# Reviewing a nanobody against a Chromatiaceae STAS domain protein

The target is a STAS domain-containing protein from Chromatiaceae, possibly shown as a single domain. The binder is a 114-residue nanobody.

Target: MTTGAAQSSSEGRIVLGGELSICTAAETFARLRGEIEGIAVCDLDLSGICEMDSAGLQLLLWLRQTCEAQGTPFRLIAHSDAVAEVVRLLQLTQHLGMVSDHSAEEQSA

Starting nanobody: QVQLQESGGGLVQAGGSLRLSCAASGSISSFSSMGWYRQAPGKQREFVAISLGLLDLYAGSVKGRFTISRDNAKNTVYLQMNSLEPEDTAVYYCNVFLGRSDYWGQGTQVTVSA

Folding the sequences together gives this model.
Amino acid sequence: MTTGAAQSSSEGRIVLGGELSICTAAETFARLRGEIEGIAVCDLDLSGICEMDSAGLQLLLWLRQTCEAQGTPFRLIAHSDAVAEVVRLLQLTQHLGMVSDHSAEEQSA
Amino acid sequence: QVQLQESGGGLVQAGGSLRLSCAASGSISSFSSMGWYRQAPGKQREFVAISLGLLDLYAGSVKGRFTISRDNAKNTVYLQMNSLEPEDTAVYYCNVFLGRSDYWGQGTQVTVSA
Repeated sequence: MTTGAAQSSSEGRIVLGGELSICTAAETFARLRGEIEGIAVCDLDLSGICEMDSAGLQLLLWLRQTCEAQGTPFRLIAHSDAVAEVVRLLQLTQHLGMVSDHSAEEQSA
Repeated sequence: QVQLQESGGGLVQAGGSLRLSCAASGSISSFSSMGWYRQAPGKQREFVAISLGLLDLYAGSVKGRFTISRDNAKNTVYLQMNSLEPEDTAVYYCNVFLGRSDYWGQGTQVTVSA
């Protein structure tokens, strides 16, 4: 049983808590790598994150890019105030934090 | 479709150094992780070091002694292992992780004699 910051508490959801930084990055990477190999959707919950640095950001970018490469939808479903600015920065790169809901096949362009 | 070729393992005395190399064939471009794991007899495979491009991560037991580096033009990752101890004895595996595709080398034996 391995945990980086927090254990997942719901189906199909990846929950991170505590510190997402260089100090925890290796453990978080190991957890994320194990969790994303078999999932159909990556619903990322950052509401428990209290601190984040540039290593944390690089880990999130890696996670997003890996999900995209494997065809796994990446959705940021919640975040804390502590990471709100980083989330805005990631959304300016246009691939993080979007929860897509559609009723018909629509080309997302 | 990625094939990995490891080299550089061998026998070395405690305190010595080795440099492992892993060349990958195929496309392993900018979002892949490349790195090293190891497995000692009777133990679980454990993380050693990984490169995520702009971020290099190390297991605590090797930090300060091992250095990962990456040459993206050659699709090659290196592990410089210094100040080797008998507890570093293991089969070292190269890994490229692309999400649903997880590629492992055949392993190279590193043996550190006391």

The site is mostly helical. One stretch of the target supplies A25, A26, F29, R33 and I36, another supplies A55, Q58, L59, W62, Q65, T66, A69 and Q70, and loop residues such as I22, E37 and T72 border them. Numbering is sequential along each chain, with no antibody scheme.

All structures and outcomes here are computed, and none is measured.

## L to Q at position 52, L to T at position 54, R to F at position 100

In the binder's CDR2, L52 rests on target F29 and W62, and L54 on Q58. R100 in CDR3 hydrogen-bonds to target Q70 and T72. Set against the starting design, this mutant is a far weaker predicted binder. It has no reliable placement, plausibly because it sheds both greasy packing and polar anchors.

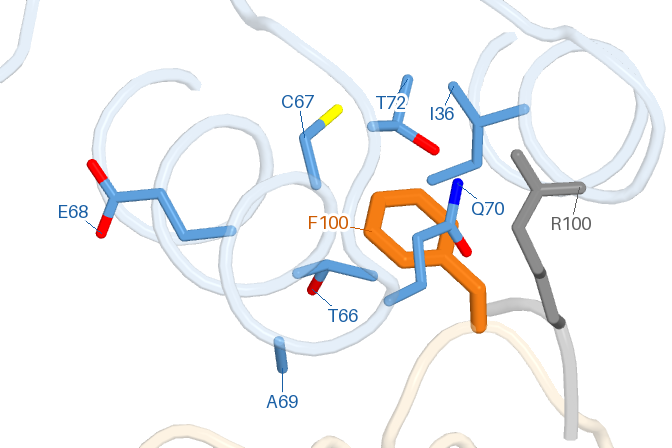
R to F at position 100, overlaid on the earlier pose near target Q70 and T72, with the old side chain gray, the new one orange and target residues blue. Here and below, any dashes link polar atoms that lie close in one sampled model; some don't hold up in repeat predictions, and the text doesn't count them.

## L to Y at position 54, L to H at position 57

Binder L54 meets target Q58, while L57, also in CDR2, covers A25, A26 and F29. Predicted binding goes down sharply, and no dependable complex emerges. Histidine may be too polar for that hydrophobic patch, though the tyrosine could also contribute.

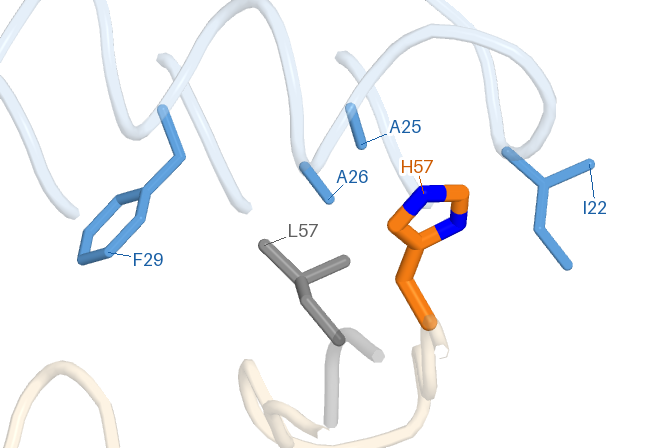
L to H at position 57 beside target A25, A26 and F29.

## S to Y at position 33, L to G at position 52, R to Y at position 100

Binder S33 in CDR1 touches target F29, L52 spans F29 and W62, and R100 bonds to Q70 and T72. Following these mutations, modelled binding is greatly reduced, with the docking left uncertain. Tyrosine may crowd F29, while glycine would leave a hollow beside it.

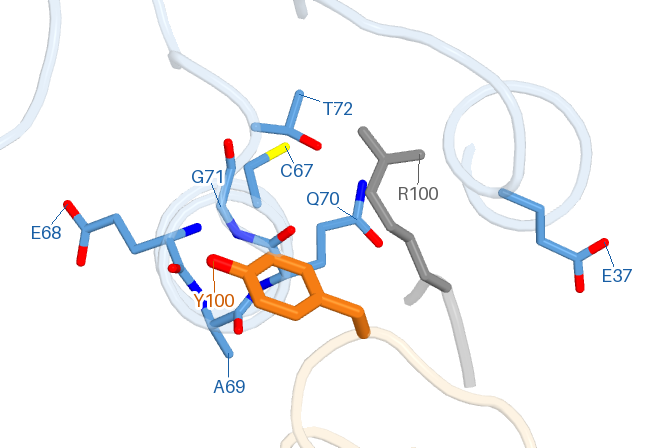
R to Y at position 100, overlaid on the earlier pose near target Q70 and T72.

## S to A at position 33, F to W at position 97

Binder S33 sits against target F29, and F97 in CDR3 contacts R33, I36, E37 and W62. This mutant is a stronger predicted binder than the starting design, and both mutations carry forward.

Binder A33 keeps the F29 contact, and W97 keeps all its predecessor's partners except E37. Binder F31 gains a backbone hydrogen bond to target W62, L55 reaches L59, and D102 no longer lies near the like-charged E37. Alanine plausibly suits the nonpolar ring and tryptophan may fill its space better, but their effects cannot be separated.

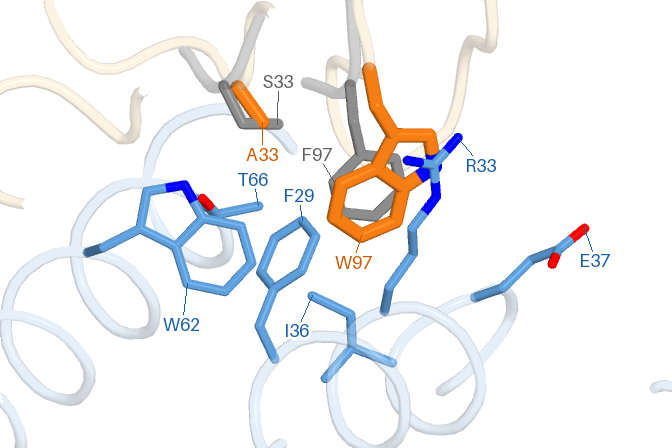
F to W at position 97 and S to A at position 33 among target F29, R33, I36 and W62.

## L to N at position 55, D to W at position 102

Binder L55 in CDR2 nestles against target A55, Q58 and L59, and D102 in CDR3 forms a salt bridge with R33. Expected binding falls far below that of the best design so far. The nanobody docks differently, with N55 grazing target Q65 and W102 against L89 and L90. Losing a hydrophobic contact and a charge pair together probably unseats it.

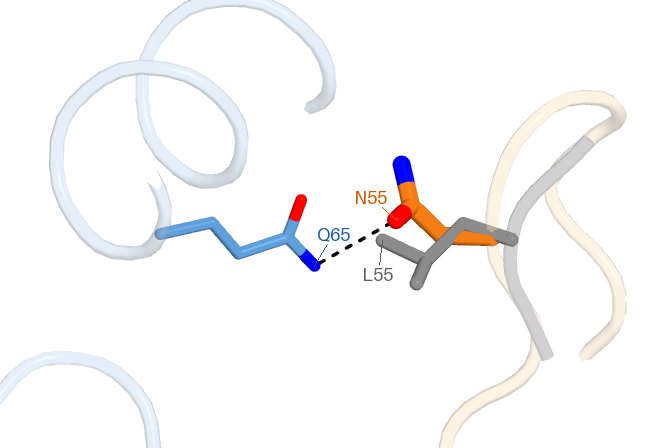
L to N at position 55 near target Q65, with the earlier binder overlaid on the mutant's pose.

## F to Q at position 31, N to Q at position 95, W to D at position 97

Binder F31 in CDR1 contacts target W62 and Q65. In CDR3, N95 hydrogen-bonds to target R33, and W97 lies against R33, I36 and W62. After these mutations, predicted binding is much reduced and no placement is convincing. Two aromatic rings are gone, and aspartate is probably a poor neighbor for I36 and W62.

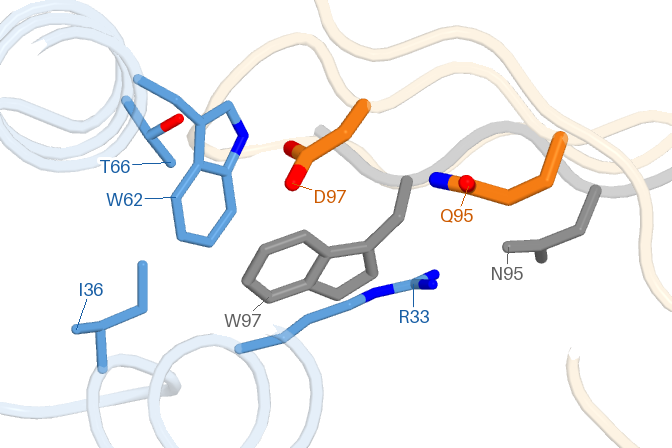
W to D at position 97 and N to Q at position 95 beside target R33, I36 and W62.

## F to T at position 31, L to F at position 55, G to F at position 99

Binder F31 meets target W62 and Q65, L55 meets A55, Q58 and L59, and G99 in CDR3 skims T66 and Q70. The mutant is a far weaker computed binder, without a trustworthy pose. Replacing glycine could strain the loop, but no single cause is established.

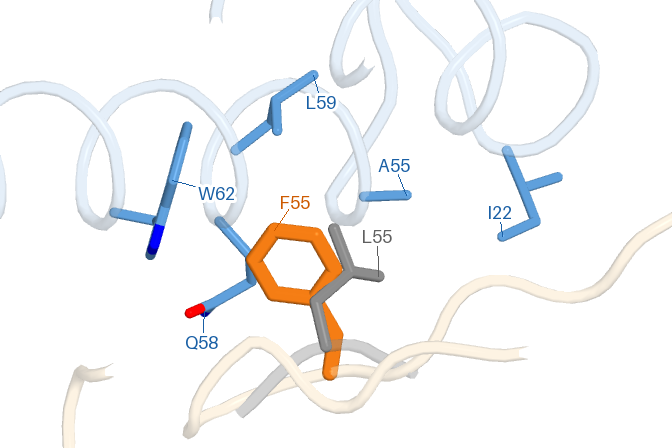
L to F at position 55, overlaid on the earlier pose near target A55, Q58 and L59.

## L to I at position 52, L to W at position 57, G to D at position 99

Binder L52 and L57 share target F29, also touching W62 and the A25–A26 pair respectively, while G99 makes little contact. Predicted binding drops steeply, and the complex is unresolved. Tryptophan may be too large at 57, and the loop again loses its glycine.

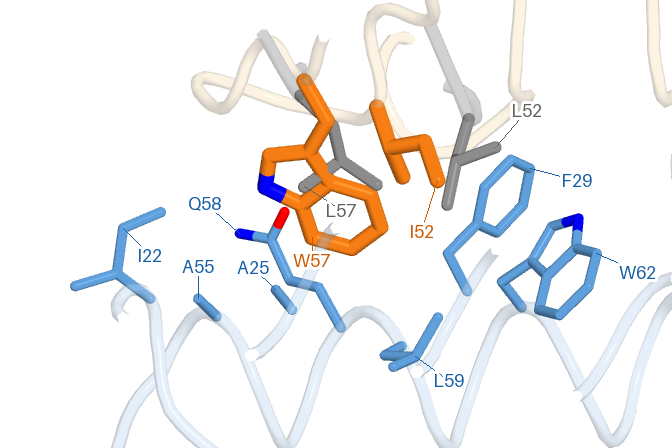
L to W at position 57 and L to I at position 52 around target A25, F29 and W62.

## S to A at position 32, L to Q at position 54, L to I at position 57

Binder S32 in CDR1 has no lasting target contact, L54 now only brushes Q58, and L57 covers A25, A26 and F29. Following these mutations, predicted binding is enhanced, and all three carry forward.

Binder A32 still stays clear of the target, Q54 settles against Q58, and I57 keeps the same three partners. Glutamine may suit its polar neighbor while isoleucine preserves the hydrophobic cover, though none of the three is tested alone.

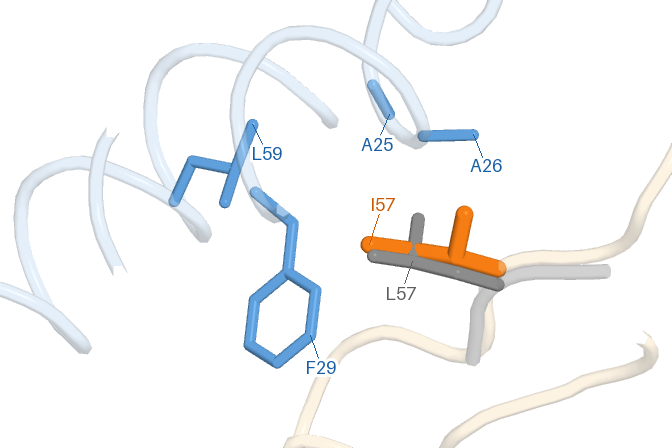
L to I at position 57 beside target A25, A26 and F29.

## Q to L at position 54, D to N at position 56, L to W at position 98

Binder Q54 leans on target Q58. D56 in CDR2 only grazes I22, as L98 in CDR3 does Q70. This mutant is a weaker predicted binder than the best design so far. L54 still meets target Q58, N56 remains marginal, W98 reaches A69 and W97 adds T66. These contacts do not explain the loss.

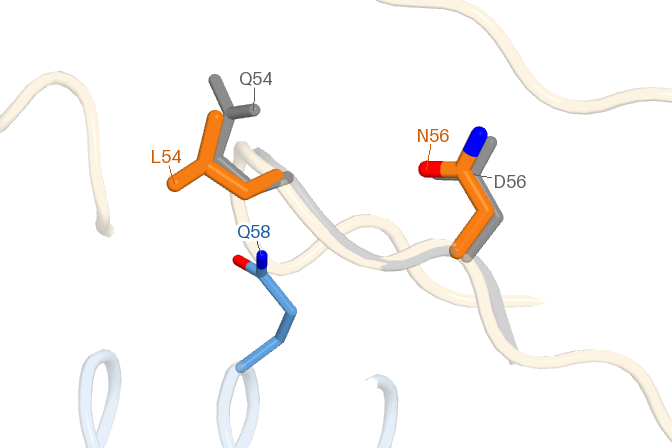
Q to L at position 54 and D to N at position 56, shown with target Q58.

## Q to L at position 54, L to W at position 98

Binder Q54 again starts against target Q58 and L98 near Q70, but D56 is kept. Modelled binding goes down, so the previous loss does not require the mutation at 56. L54 hardly reaches target Q58. W98 gains A69 and W97 gains T66, while F31 loses both, suggesting that the rings compete for one surface.

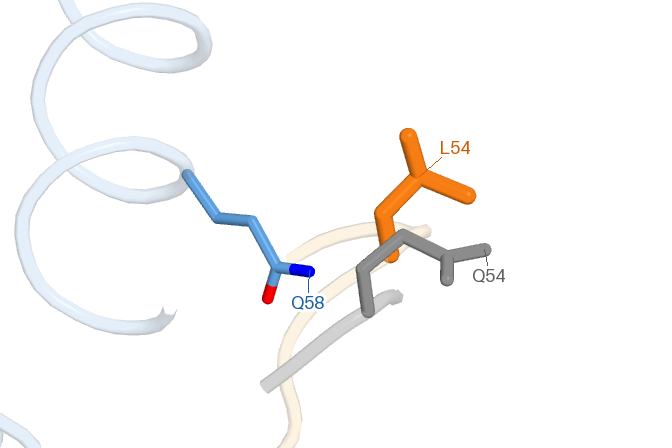
Q to L at position 54 beside target Q58.

## F to L at position 31, I to N at position 50, L to V at position 55

Binder F31 lies along target Q65, T66 and A69, I50 in CDR2 touches F29, and L55 contacts A55, Q58 and L59. With these mutations, expected binding is greatly reduced, and no credible pose appears. Smaller side chains at 31 and 55 and an amide beside F29 probably erode the packing.

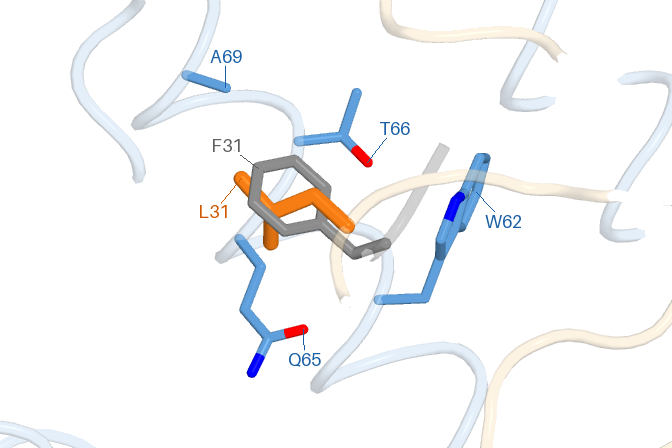
F to L at position 31 near target W62, Q65, T66 and A69.

## F to R at position 31, L to W at position 98

Binder F31 covers target Q65, T66 and A69 and bonds to W62 through its backbone, while L98 skims Q70. The mutant is a roughly equivalent predicted binder and is not carried forward.

R31 keeps the backbone bond and the Q65 contact, W98 covers target Q65, T66 and A69, and W97 adds F29. Tryptophan seems to take over the phenylalanine's role. The two preceding mutants with W98 may therefore suffer from ring competition or from leucine at 54.

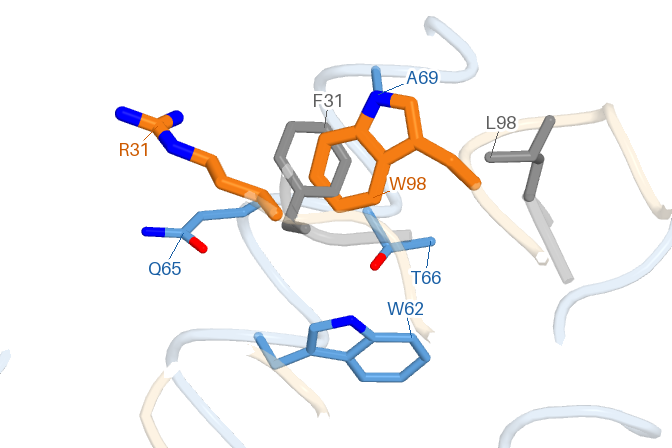
F to R at position 31 and L to W at position 98 along target W62, Q65, T66 and A69.

## L to S at position 52, W to Y at position 97, R to S at position 100

Binder L52 and W97 both contact target W62, and R100 now hydrogen-bonds to T72 and the I39 backbone. Computed binding declines severely, leaving the placement uncertain. Serine probably offers neither leucine's hydrophobic bulk nor arginine's reach, and the tyrosine's share is unknown.

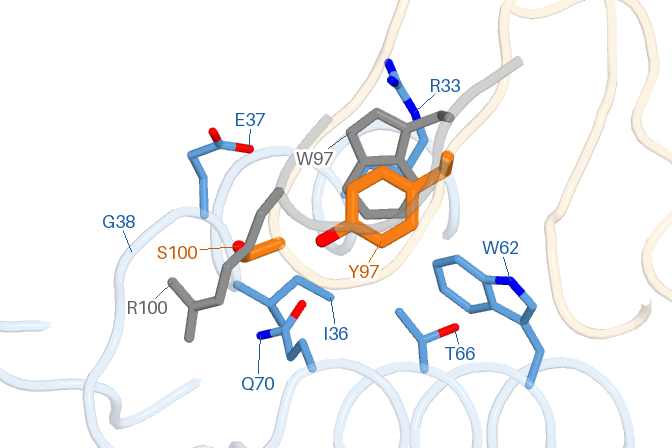
W to Y at position 97 and R to S at position 100 near target R33, I36, W62 and Q70.

## F to Y at position 31, L to I at position 52, Q to S at position 54

Binder F31 lines the target helix from W62 to A69, L52 spans F29 and W62, and Q54 meets Q58. After these mutations, predicted binding is much reduced.

Y31 shifts to target L61 and loses the W62 bond, I52 keeps both partners, and S54 makes a backbone hydrogen bond to Q58. Framework F47 loses target A26, suggesting that the whole nanobody moves.

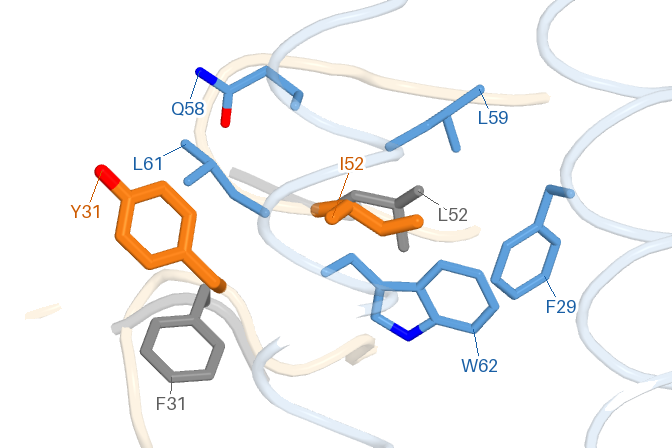
F to Y at position 31 and L to I at position 52 near target F29, L61 and W62, with the earlier binder overlaid on the mutant's pose.

## L to F at position 55, W to F at position 97, R to K at position 100

Binder L55 contacts target A55, Q58 and L59, W97 contacts R33, I36 and W62, and R100 contacts I39, Q70 and T72. This mutant is about equal in predicted binding to the best design so far, which stays.

F55 trades target L59 for I22 and A25. F97 regains E37, and binder D102 again approaches that like charge. K100 keeps Q70 and T72 but loses I39. Each mutation preserves side-chain character, which probably explains the tolerance. The earlier loss involving F55 may thus owe more to positions 31 and 99.

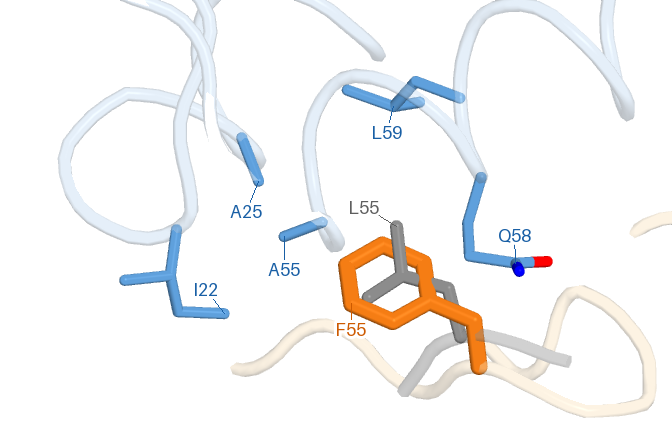
L to F at position 55 among target I22, A25, A55, Q58 and L59.

## F to M at position 31, L to M at position 52, D to E at position 56

Binder F31 engages target W62, Q65, T66 and A69, L52 touches F29 and W62, and D56 skims I22. Predicted binding goes down. M31 touches only target L61 and Q65, M52 adds L59, and E56 stays peripheral. The lost backbone bond and helix coverage at 31 may outweigh the added contacts.

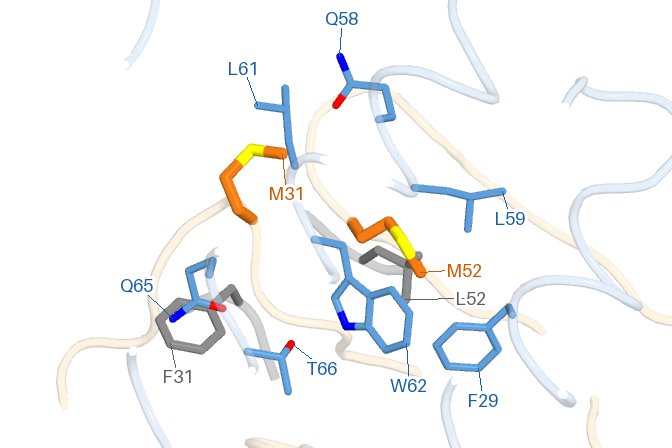
F to M at position 31 and L to M at position 52 near target F29, L59, L61, W62 and Q65.

## I to L at position 50, L to H at position 55

Binder I50 rests on target F29, and L55 on A55, Q58 and L59. Following these mutations, modelled binding is greatly reduced, with no settled pose. Histidine may be too polar here, though the changed branching at 50 could also matter.

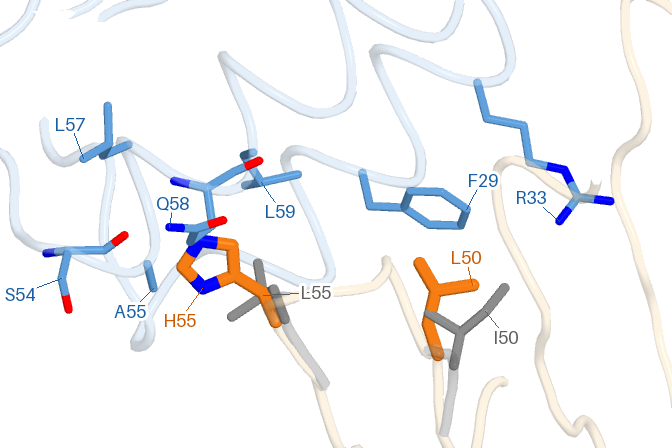
L to H at position 55 and I to L at position 50, overlaid on the earlier pose near target F29, A55, Q58 and L59.

## The resulting design and what the target wants

The best design combines S to A at positions 32 and 33, L to Q at position 54, L to I at position 57 and F to W at position 97. It is predicted to bind far better than the start, with moderate confidence in the interface.

Final nanobody: QVQLQESGGGLVQAGGSLRLSCAASGSISSFAAMGWYRQAPGKQREFVAISLGQLDIYAGSVKGRFTISRDNAKNTVYLQMNSLEPEDTAVYYCNVWLGRSDYWGQGTQVTVSA

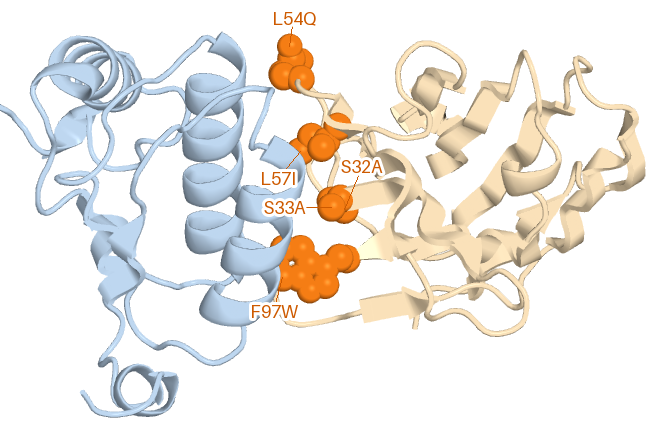
The final complex, with the target pale blue, the binder pale orange and side chains that differ from the start as orange spheres.

The predictions favor a hydrophobic cluster around target F29 and W62: a small A33, aliphatic I50, L52 and I57, and aromatic W97 on the binder. Beside it, they favor leucine or possibly phenylalanine at binder position 55, and glutamine at 54 facing target Q58. The target's Q65–A69 surface suits one ring, from binder F31 or from W98 paired with R31.

The favored design also surrounds target R33 with hydrogen bonds from binder Y37 and N95 and a salt bridge from D102. A long, basic side chain at binder position 100 reaches target Q70 and T72.

The predictions disfavor polar residues at binder positions 50, 52, 55 and 57, large rings at 33 and 57, and loss of G99 or of the charges at 100 and 102. Because every mutant carries several mutations, these preferences remain inferences from combinations.